User: The target is a STAS domain-containing protein from Alphaproteobacteria.

Target sequence: MSVHIADDVIRLEGACPVEEAETLLIALQQVPGRSVDISALASAHLAVIQVLFATRPNLVGSCANGFLETFVLPELRKGTG

Starting antibody, numbered sequentially along each chain: VH: QVQLQQSGADLVRPGASVKLSCTASGFTISNDFIHWVKQRPEQGLEWIGRIYPGNGNTKYAPKFQDKATLTADTSSNTAYLQLSSLTSEDTAVYYCGRGSFIDSWGQGTTLTVSS VL: DIVMTQSQKLMSTSVGDRVSITCKASQIVRTYVAWYQQKPGQSPKPLIYLASTRHTGVPDRFTGSGSGTDFTLTINNVQSDDLADYFCLQIYQRPYTFGAGTKLELK

In silico complex, binder last:
């Protein structure tokens, strides 16, 4: 599993494939206050990225994937409060 | 700036109930967790529970399950901690805090339970 | 419940020293540990979250490290303003639990 739900934090780990997108969405819809820890994230399918844009959770940690950190994640961090 | 303003000190009798308040400014409480923490000199910091005011999702430490009730009023941007059947063990400072890692704290409310 | 143990209750130091405050979890908590500073009569001030990430405005002489069960808050070049109680918190598994604290004082 690449989406791990601790009690009040969701961890994205490794490569997050399309089949994890629904799991992530449900967890964020149930408790939208959960932070999403991206510190172990290596890559993510577009569907997972789309869930993050739709829900805009508080992201914690920094991702080692340079493309995500440069071109995708800054846009998700806009407007988080 | 993000601030959590708590209600003032309270002195109550054993057996009563009390409702402590925590009003947020600089953010909307419906978008984040609000935690409550008890502090006594000899017992340190104890997590009571947290609420997500946006949908009312609430979790308690087992020790506080029958003592504390967490509520919120999103229209007033205020979270509440109700403590029931007060005893001397409830004498403490109570803090509210914001976020998964509790990254903003209120100033604390001193509750004294005295016969 | 996960117990967070701070084995040193009191540490004596001098201005300019390097101090390491430890916190050990009774179970694996990954990196879901925060550190707080508390001075008498004040609420806890957040220092570190996610084991090693400094909160905004926290001086870089405060560093957090560790994962799993063993965590350390290191204060380099201790200042008199750093004399306080320091607590760890785990938020991996409810109920969330604090360490008992480490008081830092001057020799």
């Amino acid at each position: 599993m690449s989406v791990h739900i601790a009690d009040d934090v969701i961890r994205l780990e490794g490569a997050c494939p399309v089949e994890e997108a629904e799991t992530l969405l449900i967890a964020l819809q149930q408790v939208p206050g959960r932070s999403v820890d991206i510190s172990a994230l290596a890559s993510a399918h577009l569907a997972v990225i789309q869930v993050l844009f739709a829900t805009r959770p508080n992201l914690v940690g920094s991702c080692a994937n340079g493309f995500l950190e440069t071109f995708v994640l800054p846009e998700l961090r806009k407007g988080t409060g | 700036q993000v601030q959590l303003q708590q209600s003032g000190a309270d002195l109550v009798r054993p057996g009563a109930s009390v409702k402590l308040s925590c009003t947020a400014s600089g953010f909307t409480i419906s978008n984040d967790f609000i935690h409550w923490v008890k502090q006594r000199p000899e017992q340190g910091l104890e997590w009571i529970g947290r609420i997500y005011p946006g949908n009312g999702n609430t979790k308690y430490a087992p020790k506080f399950q029958d003592k504390a009730t967490l509520t919120a009023d999103t229209s007033s941007n205020t979270a509440y901690l109700q403590l029931s059947s007060l005893t001397s063990e409830d004498t403490a400072v109570y803090y509210c805090g914001r976020g998964s890692f509790i990254d903003s704290w209120g100033q604390g409310t001193t509750l004294t339970v005295s016969s | 419940d996960i117990v967070m143990t701070q084995s040193q209750k009191l540490m004596s130091t001098s201005v300019g020293d390097r101090v390491s405050i430890t916190c050990k979890a009774s179970q694996i908590v990954r990196t879901y540990v925060a550190w707080y500073q508390q001075k008498p009569g004040q609420s806890p001030k957040p220092l570190i979250y996610l084991a090693s990430t400094r909160h905004t405005g926290v001086p870089d002489r405060f560093t957090g490290s560790g994962s799993g069960t063993d965590f350390t808050l290191t204060i380099n070049n201790v200042q008199s303003d750093d004399l306080a109680d320091y607590f760890c918190l785990q938020i991996y598994q409810r109920p969330y639990t604090f360490g008992a604290g480490t008081k830092l004082e001057l020799k």

All structures and outcomes here are computed predictions, not measurements.

Heavy Tyr52 in CDR-H2 rests against target Pro32 and Gly33, while heavy Gly99 in CDR-H3 makes no lasting contact. Would you expect Tyr52Phe with Gly99Ser to help the binder engage?

Expert: Yes, it should help, and this variant becomes the incumbent. Heavy Phe52 covers the same residues without a hydroxyl, and heavy Ser99 stays off the target. The contacts neither explain the gain nor show which edit supplies it.

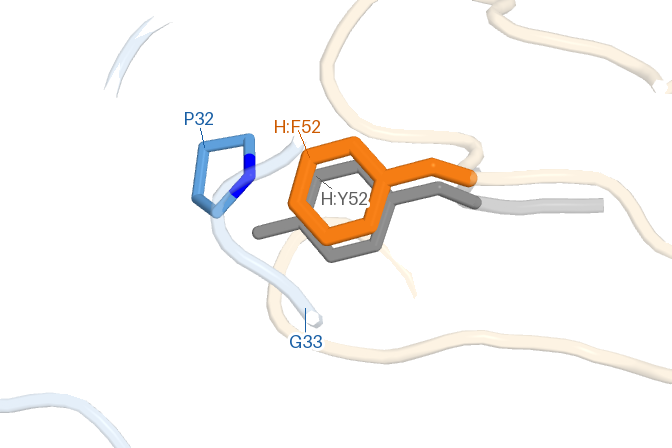
Heavy Tyr52Phe beside target Pro32 and Gly33, with the old side chain gray, the new one orange and target residues blue. Each close-up shows one of several predicted models, with close polar atoms joined by dashes; the discussion ignores those that don't recur across predictions.

User: Light Leu50 in CDR-L2 touches target Val60, and light Tyr96 in CDR-L3 hydrogen-bonds to target Asp8. Would Leu50Arg with Tyr96Lys make the binder better?

Expert: Probably not; it looks far worse. Light Arg50 still meets Val60, and light Lys96 forms salt bridges with target Asp7 and Asp8. However, light Arg94 loses its backbone hydrogen bond to Asp7 and its bridge to Asp8. Either edit could be responsible.

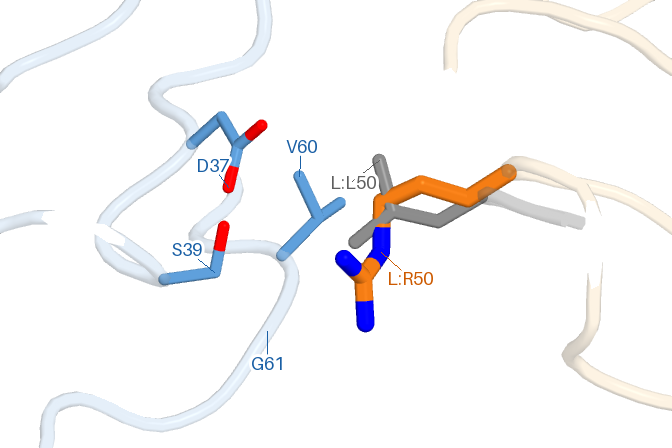
Light Leu50Arg near target Asp37, Ser39, Val60 and Gly61.

User: Up, down, or flat: how does light Leu50Arg alone, replacing that Val60 contact, affect binding?

Expert: Sharply down, as predicted. The pose shifts, light Arg50 pairs with target Glu13, and heavy Asn55 loses its hydrogen bond to the target's Gln30 backbone. A charged side chain probably suits the nonpolar Val60 less than leucine does.

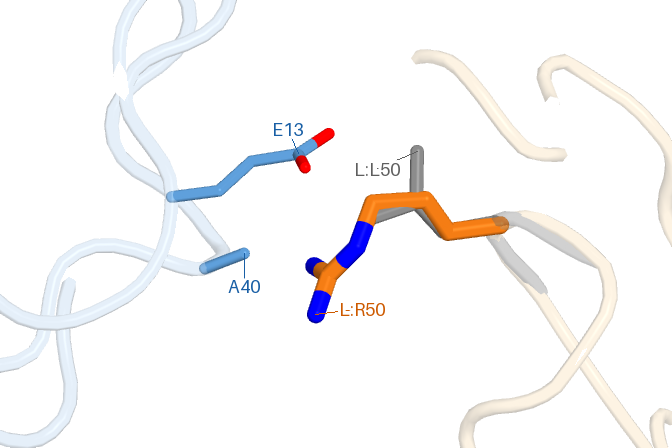
Light Leu50Arg near target Glu13 and Ala40, with the old binder overlaid on the new pose.

User: Heavy Phe52 lies against target Pro32 and Gly33, and light Tyr96 bonds to target Asp8. Are Phe52Tyr and Tyr96Leu together a help, a hindrance, or neither?

Expert: Neither, really, in the prediction, so the incumbent stays. Heavy Tyr52 keeps both contacts, while light Leu96 falls away from the target. The lost hydrogen bond seems dispensable here, unless the edits offset each other.

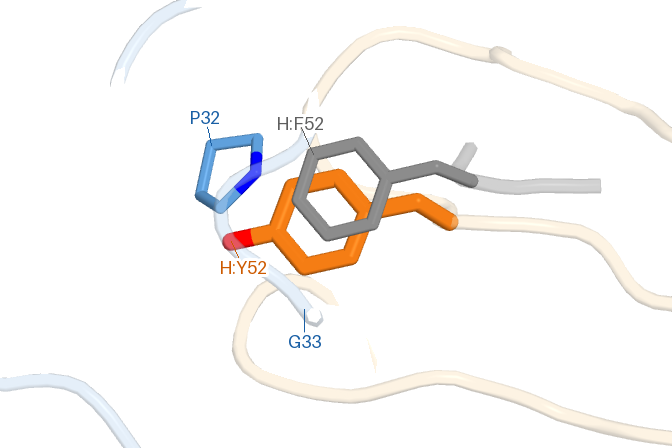
Heavy Phe52Tyr beside target Pro32 and Gly33.

User: Light Tyr32 in CDR-L1 touches target Ala6, Val9 and Asp37, hydrogen-bonding to the last. Would you expect light Tyr32Ser to help, along with heavy Phe52Gly at the Pro32 contact?

Expert: No, it should hinder engagement. The antibody sits differently, heavy Gly52 loses contact, and light Ser32 only grazes target Ile5 and Ala6. Removing both rings probably sacrifices too much close-fitting surface.

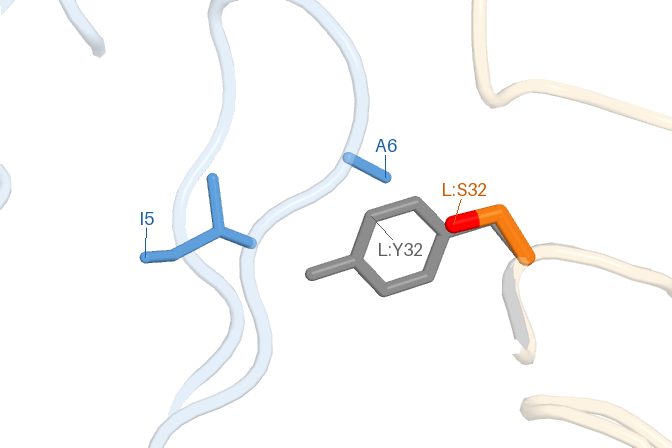
Light Tyr32Ser near target Ile5 and Ala6, with the old binder overlaid on the new pose.

User: Heavy Phe33 in CDR-H1 touches target Asp8, Val31, Gly33 and Arg34, while heavy Gly54 in CDR-H2 has no regular partner. Would Phe33Leu with Gly54Ser make the binder better?

Expert: Probably not; it looks unchanged, and neither edit is kept. Heavy Leu33 retains only Asp8, heavy Ser54 adds no contact, and heavy Arg50 now nestles against Asp8. Heavy position 33 apparently does not require a ring.

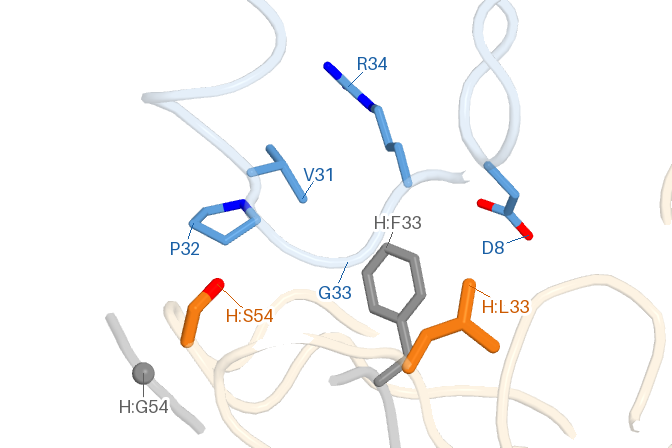
Heavy Phe33Leu and Gly54Ser with target Asp8 and Val31 through Arg34.

User: Heavy Arg50 in CDR-H2 forms a salt bridge with target Asp8, and heavy Phe52 covers target Pro32 and Gly33. Is binding up, down, or flat with Arg50Lys and Phe52Tyr?

Expert: Down, by the prediction. Heavy Lys50 reaches both Asp7 and Asp8, and heavy Tyr52 keeps the ring's contacts, but heavy Phe33 loses target Arg34 and heavy Asn55 loses target Gln30. Since tyrosine seemed tolerable earlier, lysine is the likelier cause: it keeps the charge but lacks arginine's flat, hydrogen-bonding head.

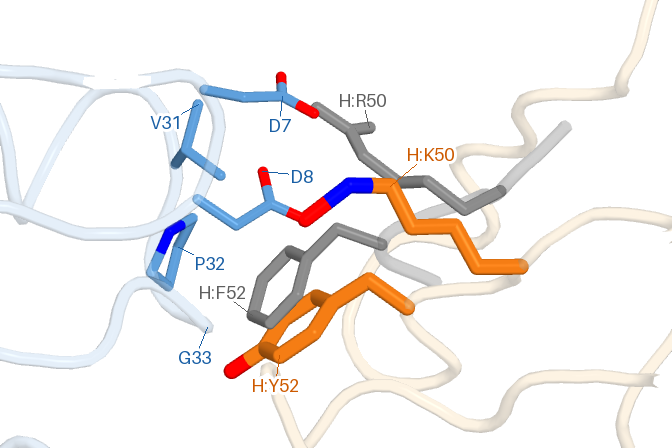
Heavy Arg50Lys and Phe52Tyr with target Asp7, Asp8, Val31, Pro32 and Gly33.

User: Light Arg94 in CDR-L3 forms salt bridges with target Asp7 and Asp8, and its backbone bonds to Asp7. What is your verdict on Arg94Ser?

Expert: A predicted help, making this the new incumbent. Light Ser94 keeps the backbone bond, and heavy Lys59 now pairs with Asp7. Removing the arginine may relieve crowding among positive side chains around these aspartates.

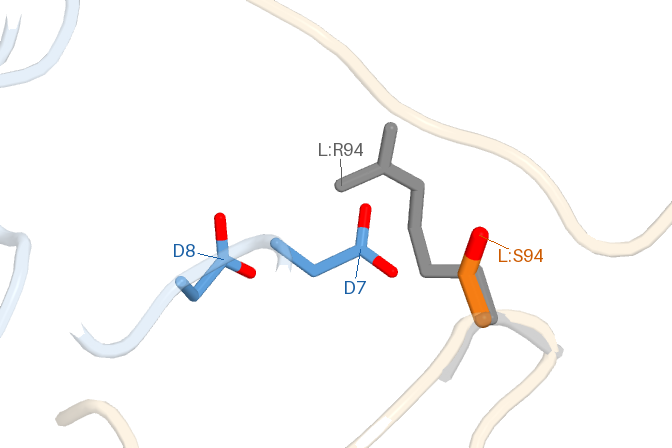
Light Arg94Ser beside target Asp7 and Asp8.

User: Heavy Arg50 pairs with target Asp8, and heavy Phe101 in CDR-H3 brushes target Val9. Would you expect Arg50His with Phe101Tyr to help?

Expert: No, it should hinder engagement severely. No reliable binding arrangement emerges, so there are no new contacts to interpret. Histidine is shorter and mostly neutral, and plausibly cannot sustain the salt bridge, though the tyrosine may also contribute.

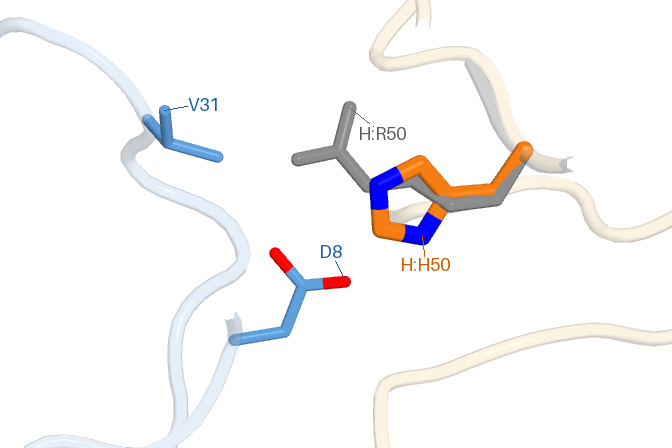
Heavy Arg50His near target Asp8 and Val31, with the variant overlaid on the incumbent's pose.

User: Light Tyr32 hydrogen-bonds to target Asp37, and light Tyr96 touches target Asp7 and bonds to Asp8. Would Tyr32Phe with Tyr96Phe make the binder better?

Expert: Probably not; it looks worse. In a changed pose, light Phe32 meets target His4, Ile5 and Ala6, while light Phe96 disengages. Both hydroxyls are gone, but the earlier tolerance of light Leu96 suggests the Asp37 bond matters more.

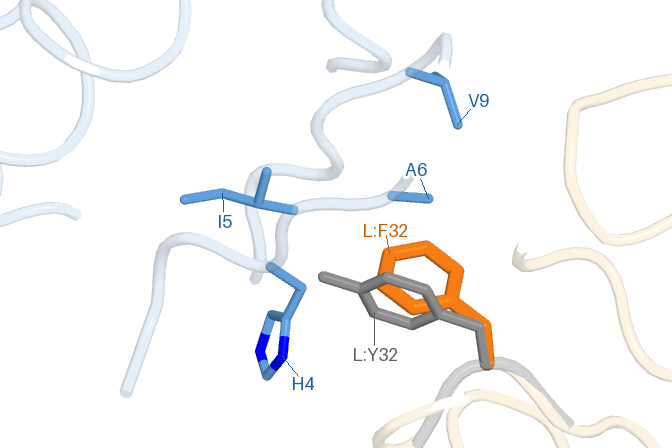
Light Tyr32Phe near target His4, Ile5, Ala6 and Val9, with the old binder overlaid on the new pose.

User: Heavy Lys59 in CDR-H2 pairs with target Asp7. Up, down, or flat for Lys59Asp?

Expert: Far down, in the prediction, with no dependable placement of the antibody. The edit removes a salt bridge and puts negative charge near target Asp7 and Asp8, so repulsion is a likely cause.

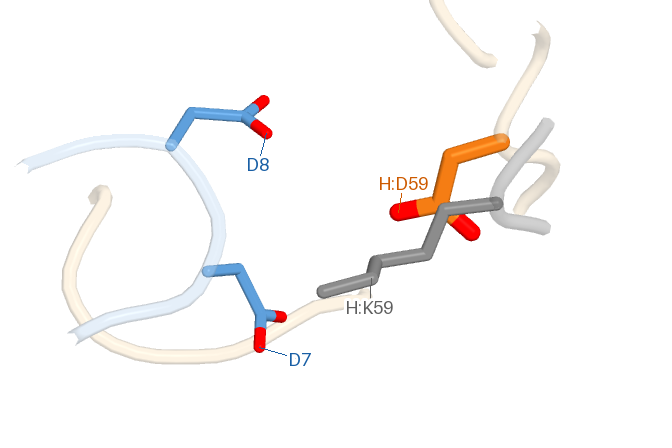
Heavy Lys59Asp near target Asp7 and Asp8.

User: In CDR-H3, heavy Ser100 hydrogen-bonds to target Ser35 and the Gly33 backbone, while heavy Phe101 skims target Val9. Are Ser100Gly and Phe101Leu together a help, a hindrance, or neither?

Expert: A large predicted hindrance, leaving the binding position uncertain. Glycine removes the hydroxyl and may loosen the loop, while leucine may alter its internal support. Their effects cannot be separated.

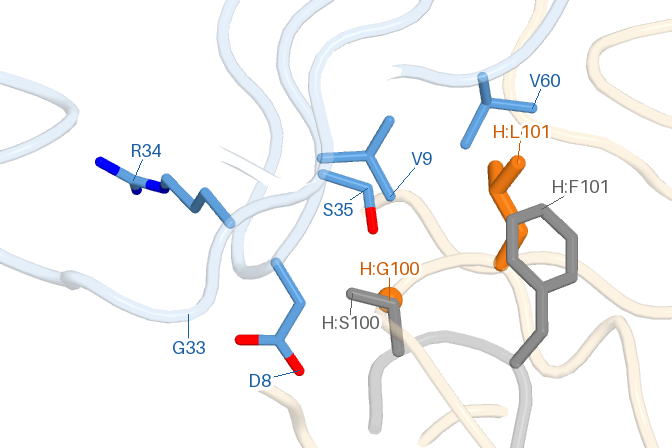
Heavy Ser100Gly and Phe101Leu with target Asp8, Val9, Gly33, Arg34, Ser35 and Val60.

User: Heavy Asn55 in CDR-H2 bonds to the target's Gln30 backbone, and light Arg30 in CDR-L1 lies against the similarly charged target Arg11. Would you expect Asn55His with Arg30Gly to help?

Expert: No, it should hinder engagement greatly. The antibody docks differently, with heavy His55 bonding to target Asn58 and light Gly30 out of contact. Any relief from repulsion seems outweighed by losing the Gln30 bond, the arginine's surface contact, or both.

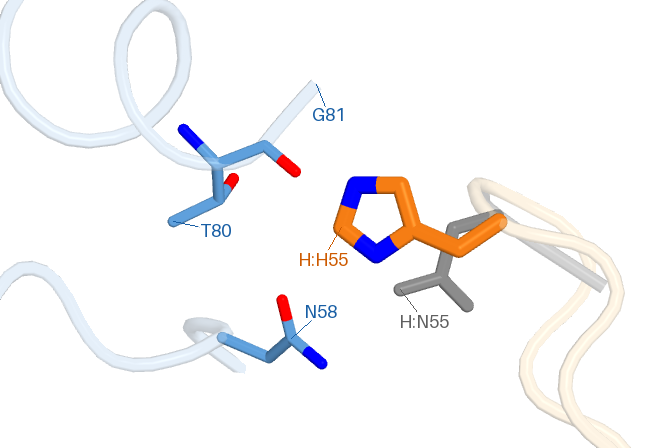
Heavy Asn55His near target Asn58, Thr80 and Gly81, with the old binder overlaid on the new pose.

User: Heavy Phe33 touches target Asp8, Val31, Gly33 and Arg34, and light Tyr96 meets target Asp7 and Asp8. Would Phe33Met with Tyr96Lys make the binder better?

Expert: Probably, yes, and it becomes the incumbent. Heavy Met33 keeps all but Val31, which heavy Phe52 picks up. Light Lys96 forms salt bridges with both aspartates, and heavy Ser100 gains bonds to the target's Asp8 and Ser35 backbone. Lysine may fit well now that light Arg94 is gone, but methionine's flexibility could matter too.

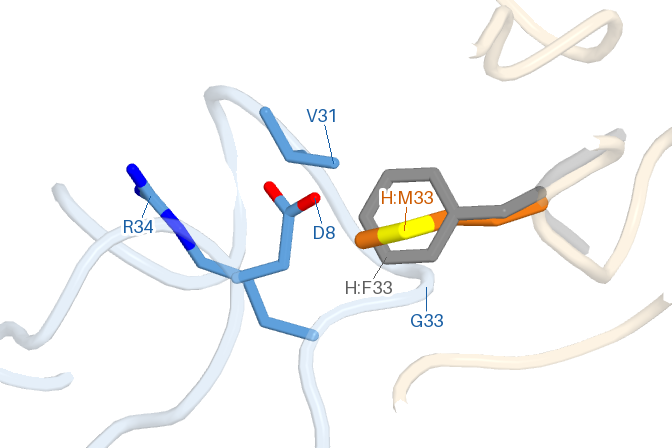
Heavy Phe33Met with target Asp8, Val31, Gly33 and Arg34.

User: Light Tyr32 touches target Ala6, Val9 and Asp37, and light Lys96 bridges target Asp7 and Asp8. Up, down, or flat for Tyr32Asp with Lys96His?

Expert: Down, as modelled. In a different pose, light Asp32 pairs with target Arg11 but sits near the negative Glu13, and light His96 holds no contact. The new salt bridge probably cannot replace the ring and the lysine's charge pairing.

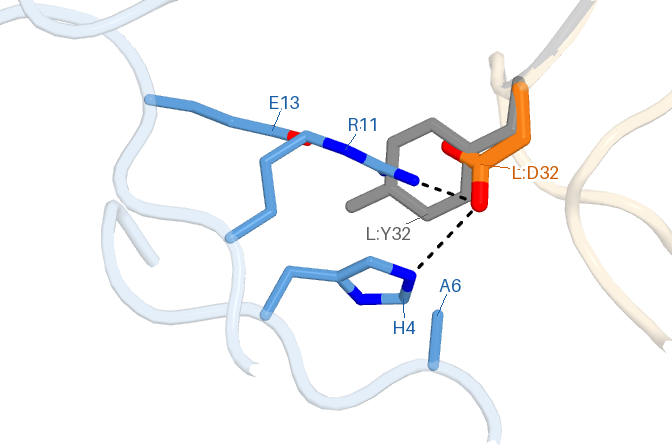
Light Tyr32Asp near target His4, Ala6, Arg11 and Glu13, with the old binder overlaid on the new pose.

User: Heavy Met33 touches target Asp8, Gly33 and Arg34, and light Leu50 meets target Val60. What is your verdict on Met33Phe with Leu50Arg?

Expert: A predicted hindrance. Heavy Phe33 takes target Val31 back from heavy Phe52. Light Arg50 remains against Val60, but the neighboring framework residue, light Tyr49, loses it. Given its earlier results, the arginine is the likelier cause.

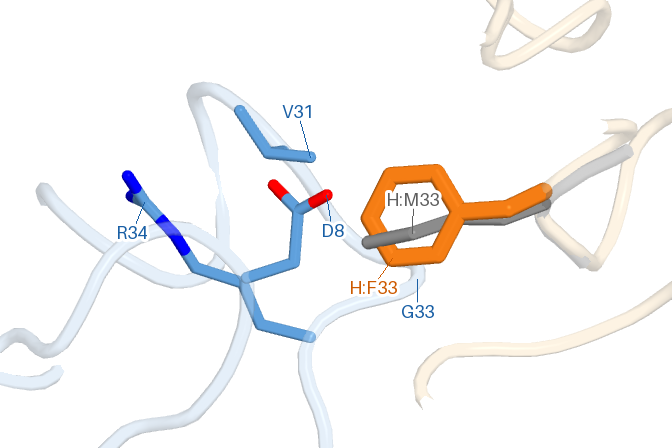
Heavy Met33Phe with target Asp8, Val31, Gly33 and Arg34.

User: Would you expect light Leu50Arg at that Val60 contact to help if heavy Met33 stays?

Expert: No, it should hinder engagement severely. The pose changes, and light Arg50 leaves Val60 to touch target His4 and pair with Glu13, again suggesting a poor match for the nonpolar site. Arginine alone can thus account for the previous loss, which therefore does not show that methionine beats phenylalanine.

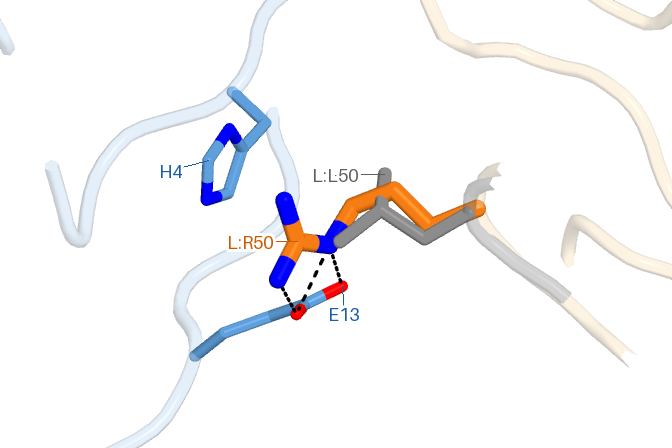
Light Leu50Arg near target His4 and Glu13, with the old binder overlaid on the new pose.

User: Which design is best overall, and what does this target want?

Expert: The best carries heavy Phe33Met, Tyr52Phe and Gly99Ser with light Arg94Ser and Tyr96Lys. It is predicted to bind far better than the start, with a confidently modelled interface.

Final sequence: VH: QVQLQQSGADLVRPGASVKLSCTASGFTISNDMIHWVKQRPEQGLEWIGRIFPGNGNTKYAPKFQDKATLTADTSSNTAYLQLSSLTSEDTAVYYCGRSSFIDSWGQGTTLTVSS VL: DIVMTQSQKLMSTSVGDRVSITCKASQIVRTYVAWYQQKPGQSPKPLIYLASTRHTGVPDRFTGSGSGTDFTLTINNVQSDDLADYFCLQIYQSPKTFGAGTKLELK

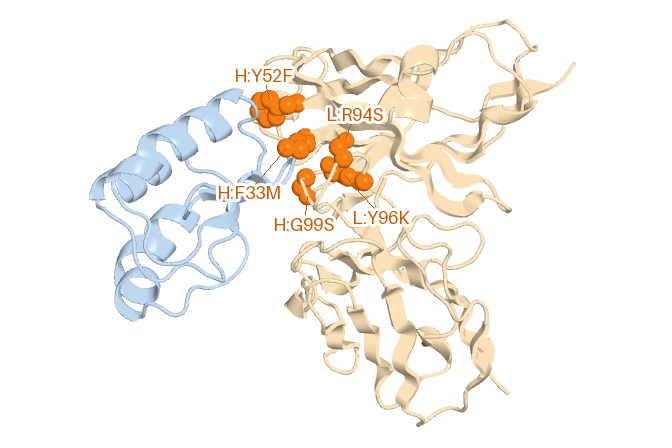
The final complex, with the target pale blue, the binder pale orange and side chains that differ from the start as orange spheres.

The predictions favor well-placed positive charge around the target's Asp7–Asp8 loop, supplied by heavy Arg50, heavy Lys59 and light Lys96. More charge is not always better, since serine outperforms arginine at light 94.

They also favor hydrophobic cover for target Val31 through Arg34, from a ring at heavy 52 and a nonpolar side chain at heavy 33, with light Tyr49 and Leu50 against target Val60. The favored hydrogen bonds run from light Tyr32 to target Asp37, heavy Ser100 to target Ser35, and heavy Asn55 to the target's Gln30 backbone, although edits at those positions always come paired with others.

The clearest things to avoid are arginine at light 50 and aspartate at heavy 59. Replacing heavy Arg50 or light Tyr32 also looks risky, and a new salt bridge is a poor guide to predicted binding when it comes with a displaced antibody.